# An antibody Fv against the helical face of an XRE family regulator

The binder covered a largely helical surface of an XRE family transcriptional regulator from Bacillota. This surface mixes exposed aromatic side chains with charged ones and includes a short polar loop between helices. Every structure and binding outcome here came from computation, not experiment.

Target sequence: MISYRPFYETLYKKNITEYALIFKHGIPANTIHRMKHGEAITTKTLDVLCNILDCPVSDIIEFVKSDS

Starting Fv: VH: QVQLQQSGAELMKPGASVKISCKATGYTFTGSFMEWVKQRPGHGLEWIGEILPSLGVTNYNEKFKGKATFTADTSSNTAYMQLSSLTSEDSAVYYCAREIIETLTPFAYWGQGTSVTVSS VL: DIKMTQSPSSMYASLGERVTITCKASQDISGLLSWFQQKPGKSPKTLIYRASKLYDGVPSRFSGSGSGQDYSLTISSLEYEDMGIYYCLQGFDDPLTFGSGTKLEIK

Modelled complex:
């Protein structure tokens, strides 16, 4: 499964709140809501987030193997 | 109706550990940060940190790293904060609080508070 | 850390009076400021979010304003139940930080 755990660790490392992403940087609140619920985002969203946070995609998402 | 119900008051000895619970009802537990706040008389409110139960992500105010540890149990909709190596400086009322991201409302809902008293 | 300077630290006001409480941030917080009311022995309650948005169930006599570094909470006509301690909070940068509080008393 795709996890957004790296995204939140990147925010905390950079002292950026999700509220600032939405209000200052214009990320839709629904996008943040989807990420918090582990729901899908687009590669367009990845591009935007990497540009705002000045980071690679691996700092936004990771693949986590599920046990069967 | 959203409610945050915290565990009861604790009387503790120096050097001990305490675990405070915060049970959420009336909304989805896993999709919002649970915030933790300390209040001592004369010191106002201090943000301790937060946990996002859906992802298991924790973020601590540097001032409280090593003092506070957050966990959550999604099956019971309960967040926990453990305070370790208690001293008199840890005597306070501790609150949990919950955000609403859709309206950009941090600390929208507050628990009733848990009083921790550390005595010699 | 963003420092929130809240003024006054305490005040006395008469019923029906207009009351204004201010909060100054040490840097621009882009309107990401909340106001809370705490009555004795109770947990804080949300009044205002995003500087000027009234939280559900809060009386319309409460209003918030401000931008950049300077924010205020106004009670247009003070009522007895408005006594308590008022706190601001910035949500712009981690760590989240509160103002030191304003104690509002009826004289």
């Amino acid at each position: 499964m795709i996890s957004y755990r790296p995204f939140y660790e990147t925010l905390y490392k950079k002292n950026i709140t999700e509220y600032a992403l939405i209000f200052k940087h214009g990320i839709p609140a629904n996008t943040i809501h989807r990420m918090k619920h582990g729901e899908a985002i687009t590669t367009k969203t990845l591009d935007v987030l990497c540009n705002i946070l000045d980071c690679p995609v691996s700092d936004i998402i990771e693949f986590v193997k599920s046990d069967s | 109706q959203v409610q945050l119900q915290q565990s009861g008051a604790e009387l503790m000895k120096p050097g001990a550990s305490v675990k405070i619970s915060c049970k959420a009802t009336g909304y989805t537990f896993t999709g919002s940060f649970m915030e933790w706040v300390k209040q001592r008389p004369g010191h106002g409110l201090e943000w301790i940190g937060e946990i996002l139960p859906s992802l298991g992500v924790t973020n601590y105010n540097e001032k409280f790293k090593g003092k506070a540890t957050f966990t959550a149990d999604t099956s019971s909709n309960t967040a926990y904060m453990q305070l370790s190596s208690l001293t008199s400086e840890d005597s306070a009322v501790y609150y949990c609080a919950r955000e609403i991201i859709e309206t950009l409302t941090p600390f929208a809902y507050w628990g009733q508070g848990t009083s921790v008293t550390v005595s010699s | 850390d963003i420092k929130m300077t809240q003024s006054p630290s305490s005040m006395y006001a008469s019923l029906g009076e207009r009351v204004t409480i201010t909060c100054k941030a040490s840097q621009d917080i882009s309107g990401l400021l909340s106001w809370f009311q705490q009555k004795p022995g109770k947990s804080p309650k949300t009044l205002i979010y995003r500087a000027s948005k009234l939280y559900d169930g809060v009386p319309s006599r409460f209003s918030g304003s401000g931008s950049g570094q300077d924010y205020s909470l106004t009670i247009s006509s003070l009522e007895y139940e408005d006594m308590g301690i008022y706190y601001c909070l910035q949500g712009f940068d981690d760590p989240l930080t509160f103002g030191s509080g304003t104690k509002l008393e009826i004289k």

Numbering is sequential along each chain and follows no antibody scheme. Binder residues are marked heavy-chain or light-chain, and all others belong to the target. Each round was built on and compared with the reference, the best design up to that point.

## Heavy-chain contacts from Tyr4 to His37

Round 1 paired heavy-chain L55W and P106I, with a neutral predicted effect. In CDR-H2, heavy-chain Leu55 had rested on Tyr4 and Tyr8 while its backbone hydrogen-bonded to Arg5. Tryptophan kept these contacts, reached Ser3 and Gly38, and bonded to the Met35 backbone. Isoleucine met Tyr19 as proline had, while light-chain Arg50 lost Phe23. The added contacts brought no net gain, so the starting design remained the reference.

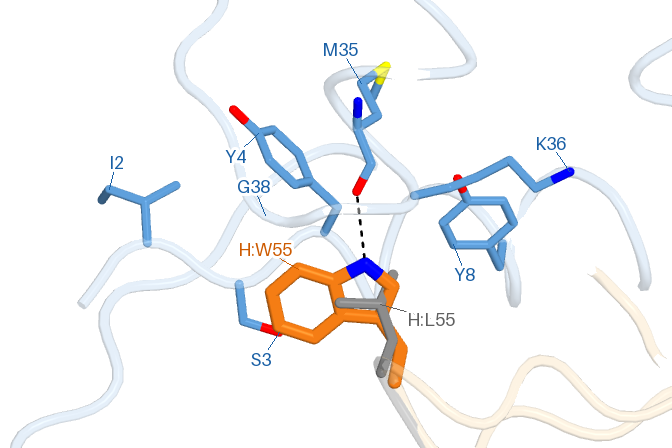
Heavy-chain L55W near Tyr4, Tyr8 and Met35, with the old side chain gray, the new one orange and target residues blue. In every panel, a dashed line is a polar contact in that particular model; the text follows the consensus of the predictions, so the two can differ.

Round 2 tried heavy-chain S54D with light-chain R50F, and the predicted effect was negative. Heavy-chain Ser54 had hydrogen-bonded to the Lys36 backbone, whereas aspartate only grazed Lys36 and His37. A carboxylate cannot donate a hydrogen bond as a hydroxyl can, which may have mattered. The phenylalanine kept arginine's contact with Phe23 and added Tyr19, but neither change was tested alone.

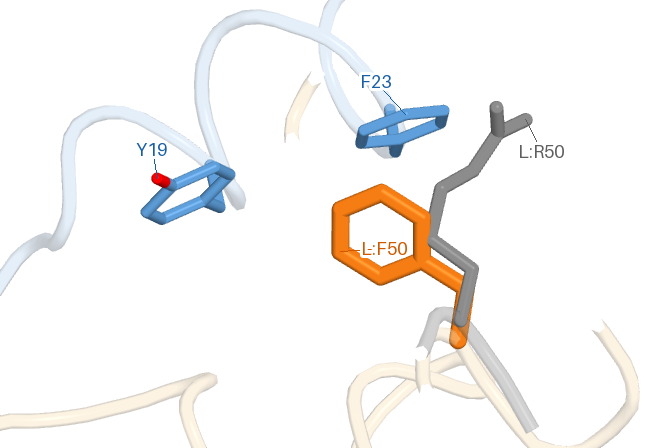
Light-chain R50F beside Tyr19 and Phe23.

In round 3, heavy-chain L52F alone had a strongly negative predicted effect. Leucine had fitted against Tyr8 and Lys36, but the phenylalanine variant could not be placed on the target with confidence. The rigid ring may have been too bulky for that space, though no reliable contacts were available to confirm this.

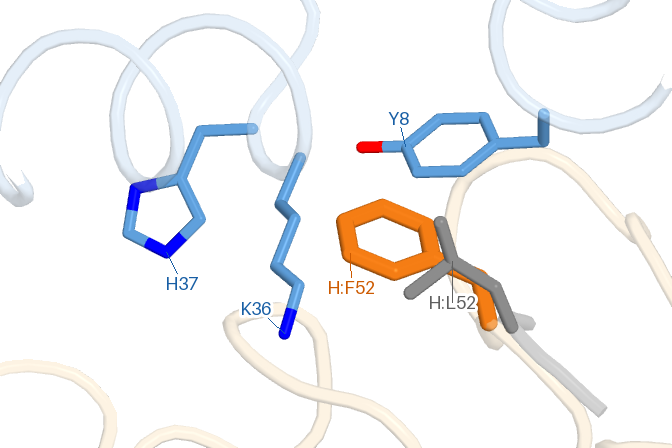
Heavy-chain L52F with Tyr8, Lys36 and His37.

Heavy-chain T30W and L55Y followed in round 4, for a positive predicted effect. In CDR-H1, threonine had only brushed Lys36, while tryptophan lay against His37, a plausible partner for an aromatic ring. The tyrosine retained leucine's contacts, extended to Ser3 and Lys36, and hydrogen-bonded to the Met35 backbone. Either change could have supplied the gain, and both entered the reference.

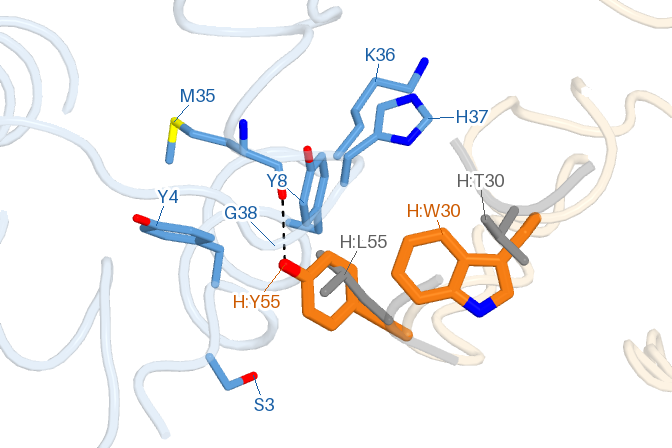
Heavy-chain L55Y and T30W near Tyr4, Tyr8, Met35 and His37.

Round 5 combined heavy-chain S54Y and E99I, and its predicted effect was strongly negative. Heavy-chain Glu99, in CDR-H3, had formed a salt bridge with Lys36 and a hydrogen bond with Tyr19. Isoleucine removed its like-charge approach to Glu18 but offered only nonpolar contact with Tyr19. The new tyrosine gave up serine's bond to the Lys36 backbone and leaned on His37 and Gly38. Losing both polar links to Lys36 probably outweighed any relief of repulsion.

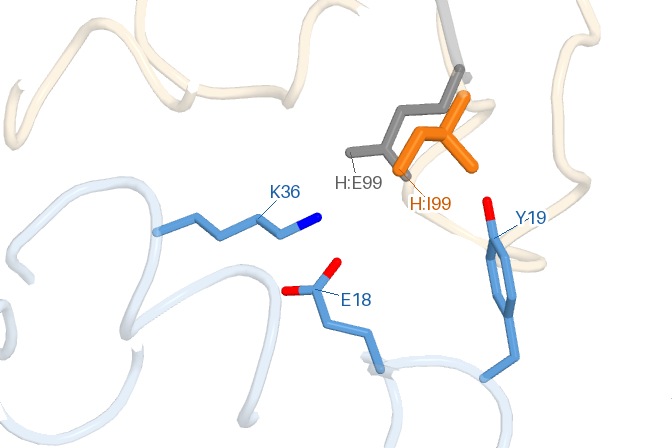
Heavy-chain E99I among Glu18, Tyr19 and Lys36.

## The Asn15–Thr17 loop and the heavy-chain edge

Round 6 made a single change in CDR-L3, light-chain D94Y, and the predicted effect was positive. Aspartate had contacted only Asn15, including a backbone-to-backbone hydrogen bond. Tyrosine kept that bond and spread across Tyr12, Asn15, Ile16 and Thr17, while the backbone of heavy-chain Tyr60 gained a bond to Tyr12. The broad ring probably covered surface that the short, charged side chain had left open. This design became the reference.

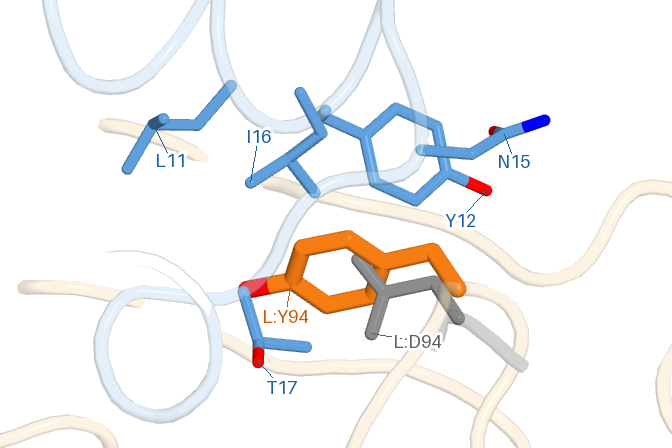
Light-chain D94Y against Tyr12, Asn15, Ile16 and Thr17.

For heavy-chain P106D with light-chain Y94K, in round 7, the predicted effect was strongly negative. Lysine held Asn15 and Thr17 but lost Tyr12 and Ile16. Aspartate still touched Tyr19, but put a charge against a ring that nonpolar proline had covered. Both changes could have contributed.

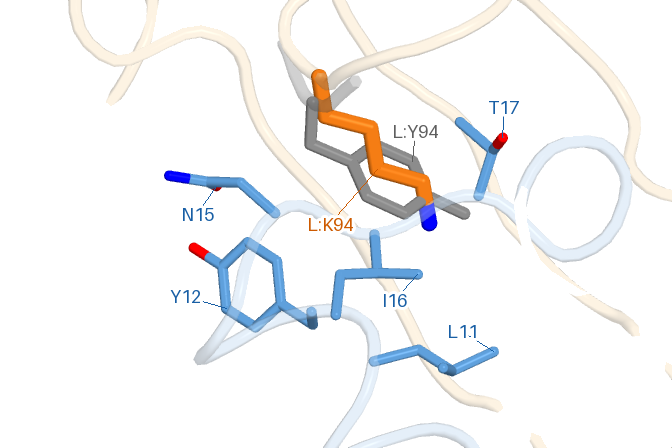
Light-chain Y94K near Tyr12 and the Asn15–Thr17 loop.

Round 8 tested heavy-chain Y55W by itself and had a neutral predicted effect. Tryptophan preserved the contacts with Tyr4, Arg5 and Tyr8 and the bond to the Met35 backbone. It lost Lys36 and a hydrogen bond that tyrosine made to Gly38 in the current reference. The site seemed to accept either ring, and tyrosine stayed.

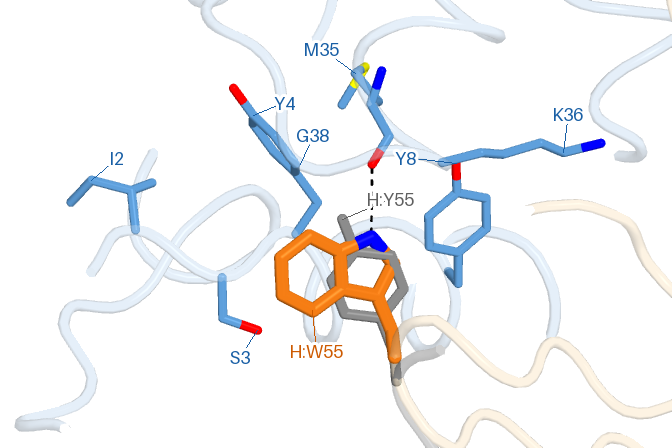
Heavy-chain Y55W near Tyr4, Tyr8, Met35 and Gly38.

Light-chain F92Y, in round 9, left predicted binding essentially unchanged. Both rings lay against Ala20 and Lys24, with the backbone bonded to Thr17. The added hydroxyl found no target partner, and phenylalanine was retained.

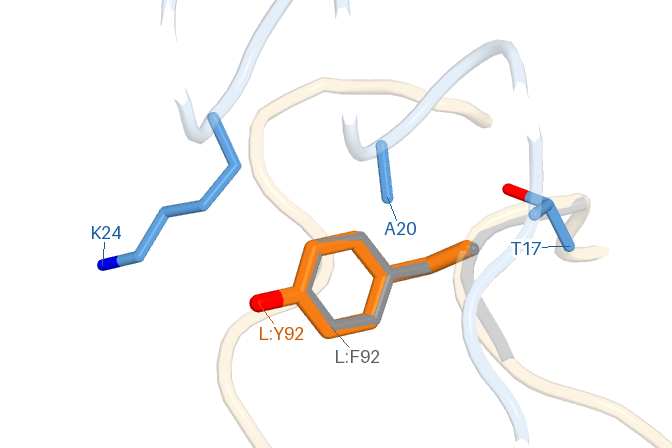
Light-chain F92Y beside Thr17, Ala20 and Lys24.

Round 10 joined heavy-chain Y55W to light-chain Y94V, with a negative predicted effect. Tryptophan made the same contacts as in round 8, where it had been neutral, so valine was the likelier cause. It still reached Tyr12 and Asn15 but lost Ile16 and Thr17, suggesting that a small hydrophobic group could not replace the ring's coverage.

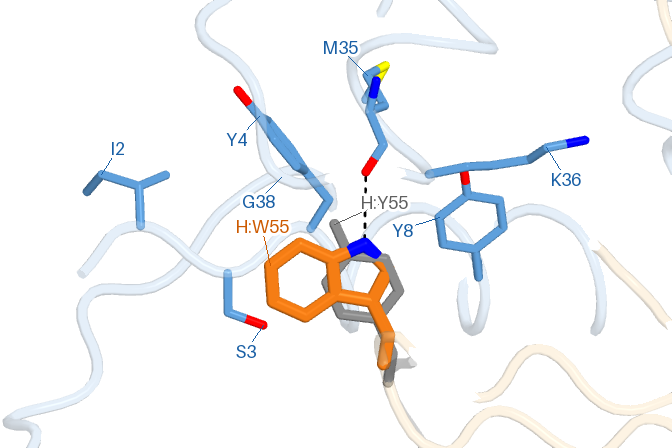
Heavy-chain Y55W with Ser3, Tyr4, Tyr8 and Met35.

## CDR-H2 and CDR-L3 around Tyr8 and Tyr19

Round 11 brought together heavy-chain Y55L and light-chain G91A and D93K, and the predicted effect was positive. Alanine kept glycine's backbone bond to Thr17 and added contact with Tyr19, presumably through its methyl group. Lysine, like the aspartate before it, only skimmed Asn15 and Thr17, so contacts did not explain any benefit there. Leucine gave up the bonds to Met35 and Gly38, which suggested they were dispensable. Elsewhere, heavy-chain Ile101 gained contact with Glu18 and Ile22. No single change could be credited, and all three were carried forward.

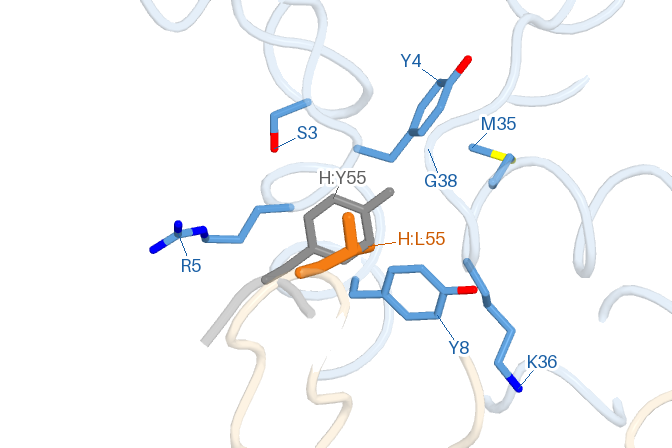
Heavy-chain Y55L near Tyr4, Arg5, Tyr8 and Met35.

In round 12, heavy-chain L52S with light-chain F92I and Y94G produced a strongly negative predicted effect. Serine lost leucine's contacts with Tyr8 and Lys36, isoleucine fell short of Lys24, and glycine kept only the backbone bond to Asn15. Heavy-chain Trp47 and Tyr60 also let go of Tyr12. Shrinking these side chains together probably left the interface poorly filled.

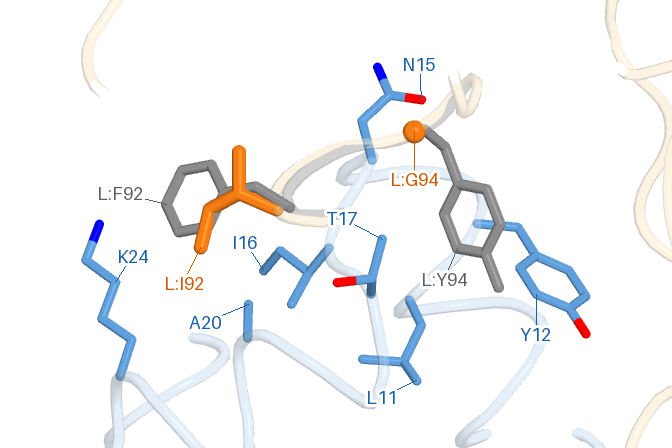
Light-chain Y94G and F92I with Tyr12, Asn15, Thr17, Ala20 and Lys24.

Round 13 restored two starting residues through heavy-chain W30T and light-chain Y94D, and the predicted effect was negative. Threonine lost the contact with His37, while aspartate retreated to Asn15 alone and heavy-chain Trp47 lost Tyr12. This agreed with round 6 on the value of the tyrosine, although the tryptophan's share remained unknown.

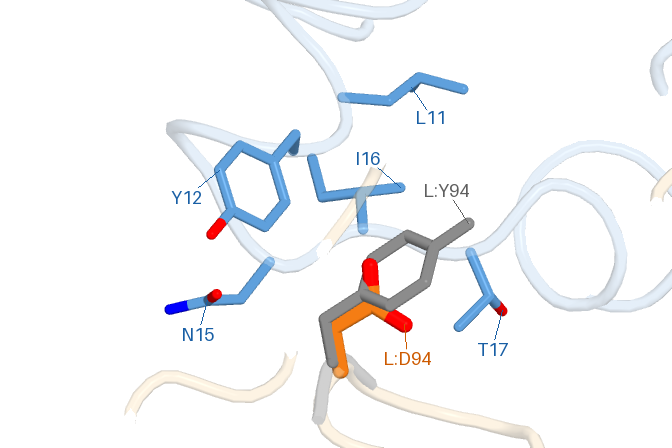
Light-chain Y94D near Tyr12, Asn15, Ile16 and Thr17.

## The Lys36–His37 rim and the light-chain contacts

Heavy-chain G31Y and P106M plus light-chain F92I made up round 14, whose predicted effect was negative. Tyrosine reached His37, which glycine had hardly met, but heavy-chain Trp30 lost His37 and heavy-chain Leu52 lost Lys36. The adjacent rings may have competed for space. Methionine and isoleucine kept their predecessors' partners, so the contacts said little about their roles.

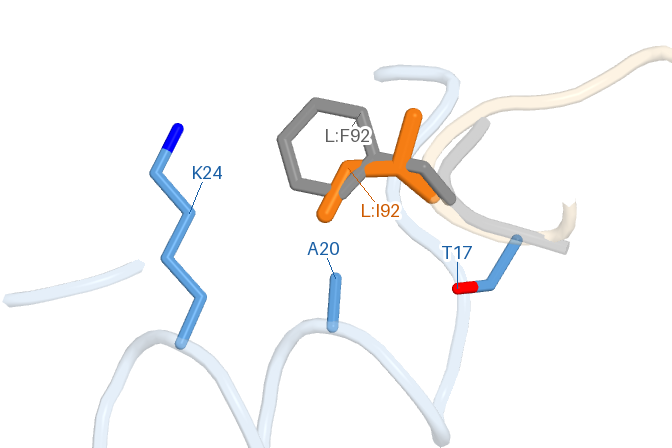
Light-chain F92I beside Thr17, Ala20 and Lys24.

Round 15 paired heavy-chain W30T and G31A, for a neutral predicted effect. Threonine made no lasting contact, but alanine settled against Lys36 and His37. Either the methyl group made up for the lost ring, or the tryptophan had contributed little. The reference was unchanged.

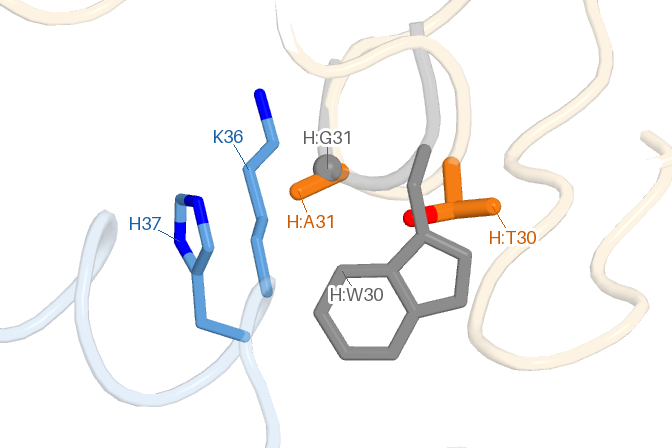
Heavy-chain G31A and W30T next to Lys36 and His37.

With light-chain R50T and A91M in round 16, the predicted effect was neutral. Threonine still met Phe23, and methionine preserved both the Thr17 backbone bond and the Tyr19 contact. These positions appeared to tolerate quite different side chains, but neither change was adopted.

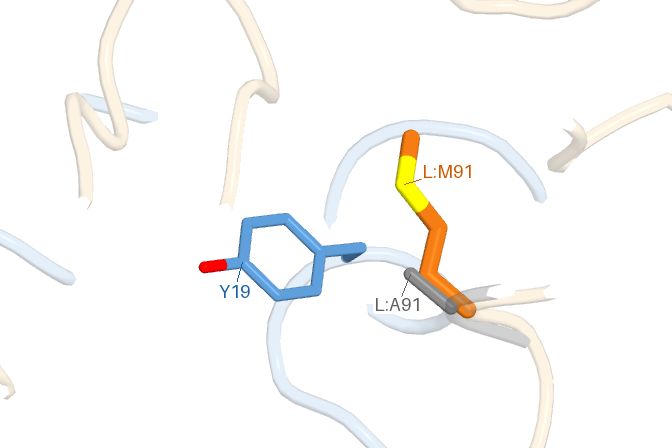
Light-chain A91M against Tyr19.

Round 17 combined heavy-chain S32D and F33H with light-chain Y94R, and the predicted effect was neutral. Aspartate formed a salt bridge with Lys36, which serine had only grazed. Arginine still covered Tyr12, Asn15 and Thr17, bonded to the Ile16 backbone and formed a salt bridge with Glu18. Histidine traded phenylalanine's contacts with Tyr8, Glu18 and Lys36 for a hydrogen bond to Tyr12, and heavy-chain Leu52 and Ser54 lost Lys36. The gains and losses may have cancelled, and the reference stood.

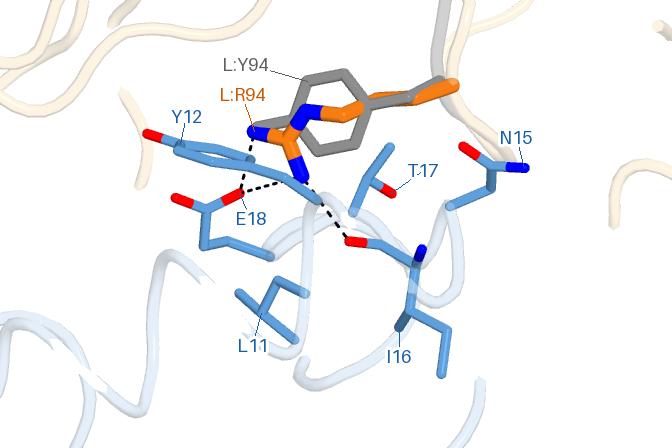
Light-chain Y94R with Tyr12, the Asn15–Thr17 loop and Glu18.

## What this surface wants from a binder

The best design came from round 11. It differed from the start by heavy-chain T30W and light-chain G91A, D93K and D94Y. Its predicted binding was far better than the start's, and its interface was modelled with confidence.

Final Fv: VH: QVQLQQSGAELMKPGASVKISCKATGYTFWGSFMEWVKQRPGHGLEWIGEILPSLGVTNYNEKFKGKATFTADTSSNTAYMQLSSLTSEDSAVYYCAREIIETLTPFAYWGQGTSVTVSS VL: DIKMTQSPSSMYASLGERVTITCKASQDISGLLSWFQQKPGKSPKTLIYRASKLYDGVPSRFSGSGSGQDYSLTISSLEYEDMGIYYCLQAFKYPLTFGSGTKLEIK

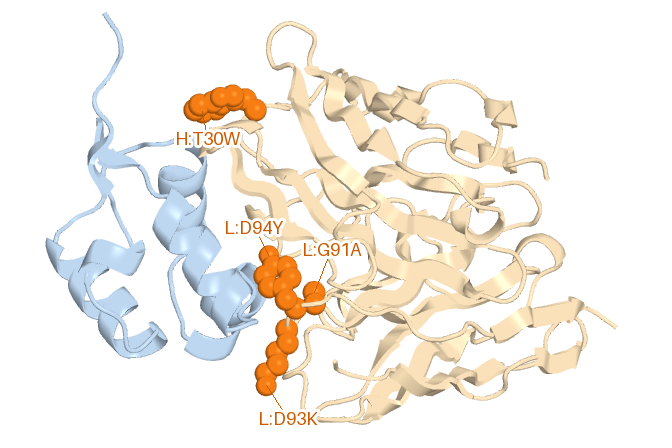
The final complex, with the target pale blue, the binder pale orange and side chains that differ from the start shown as orange spheres.

The predictions most clearly favored broad coverage of Tyr12 and the Asn15–Thr17 loop from light-chain position 94. Tyrosine there was the only change to help on its own, and arginine was tolerated alongside other changes. Light-chain positions 91, 92 and 94 anchored this loop through their backbones, and position 92 accepted either phenylalanine or tyrosine over Ala20 and Lys24.

Around Tyr8 and Lys36, the predictions favored a medium aliphatic side chain, leucine, at heavy-chain position 52, with heavy-chain Ser54 and Glu99 as polar partners for Lys36. Tyr19, Ile22 and Phe23 were covered mainly by nonpolar residues, including heavy-chain Ile101, Leu104 and Pro106 and light-chain Leu32 and Ala91. Heavy-chain position 55 accepted leucine or an aromatic ring, and His37 could be met from heavy-chain position 30 or 31.

The clearest thing to avoid was phenylalanine at heavy-chain position 52. On evidence from combined changes, the predictions also disfavored a small side chain there or at light-chain position 94, loss of both polar links to Lys36, a charge at heavy-chain position 106, and large rings at both heavy-chain positions 30 and 31.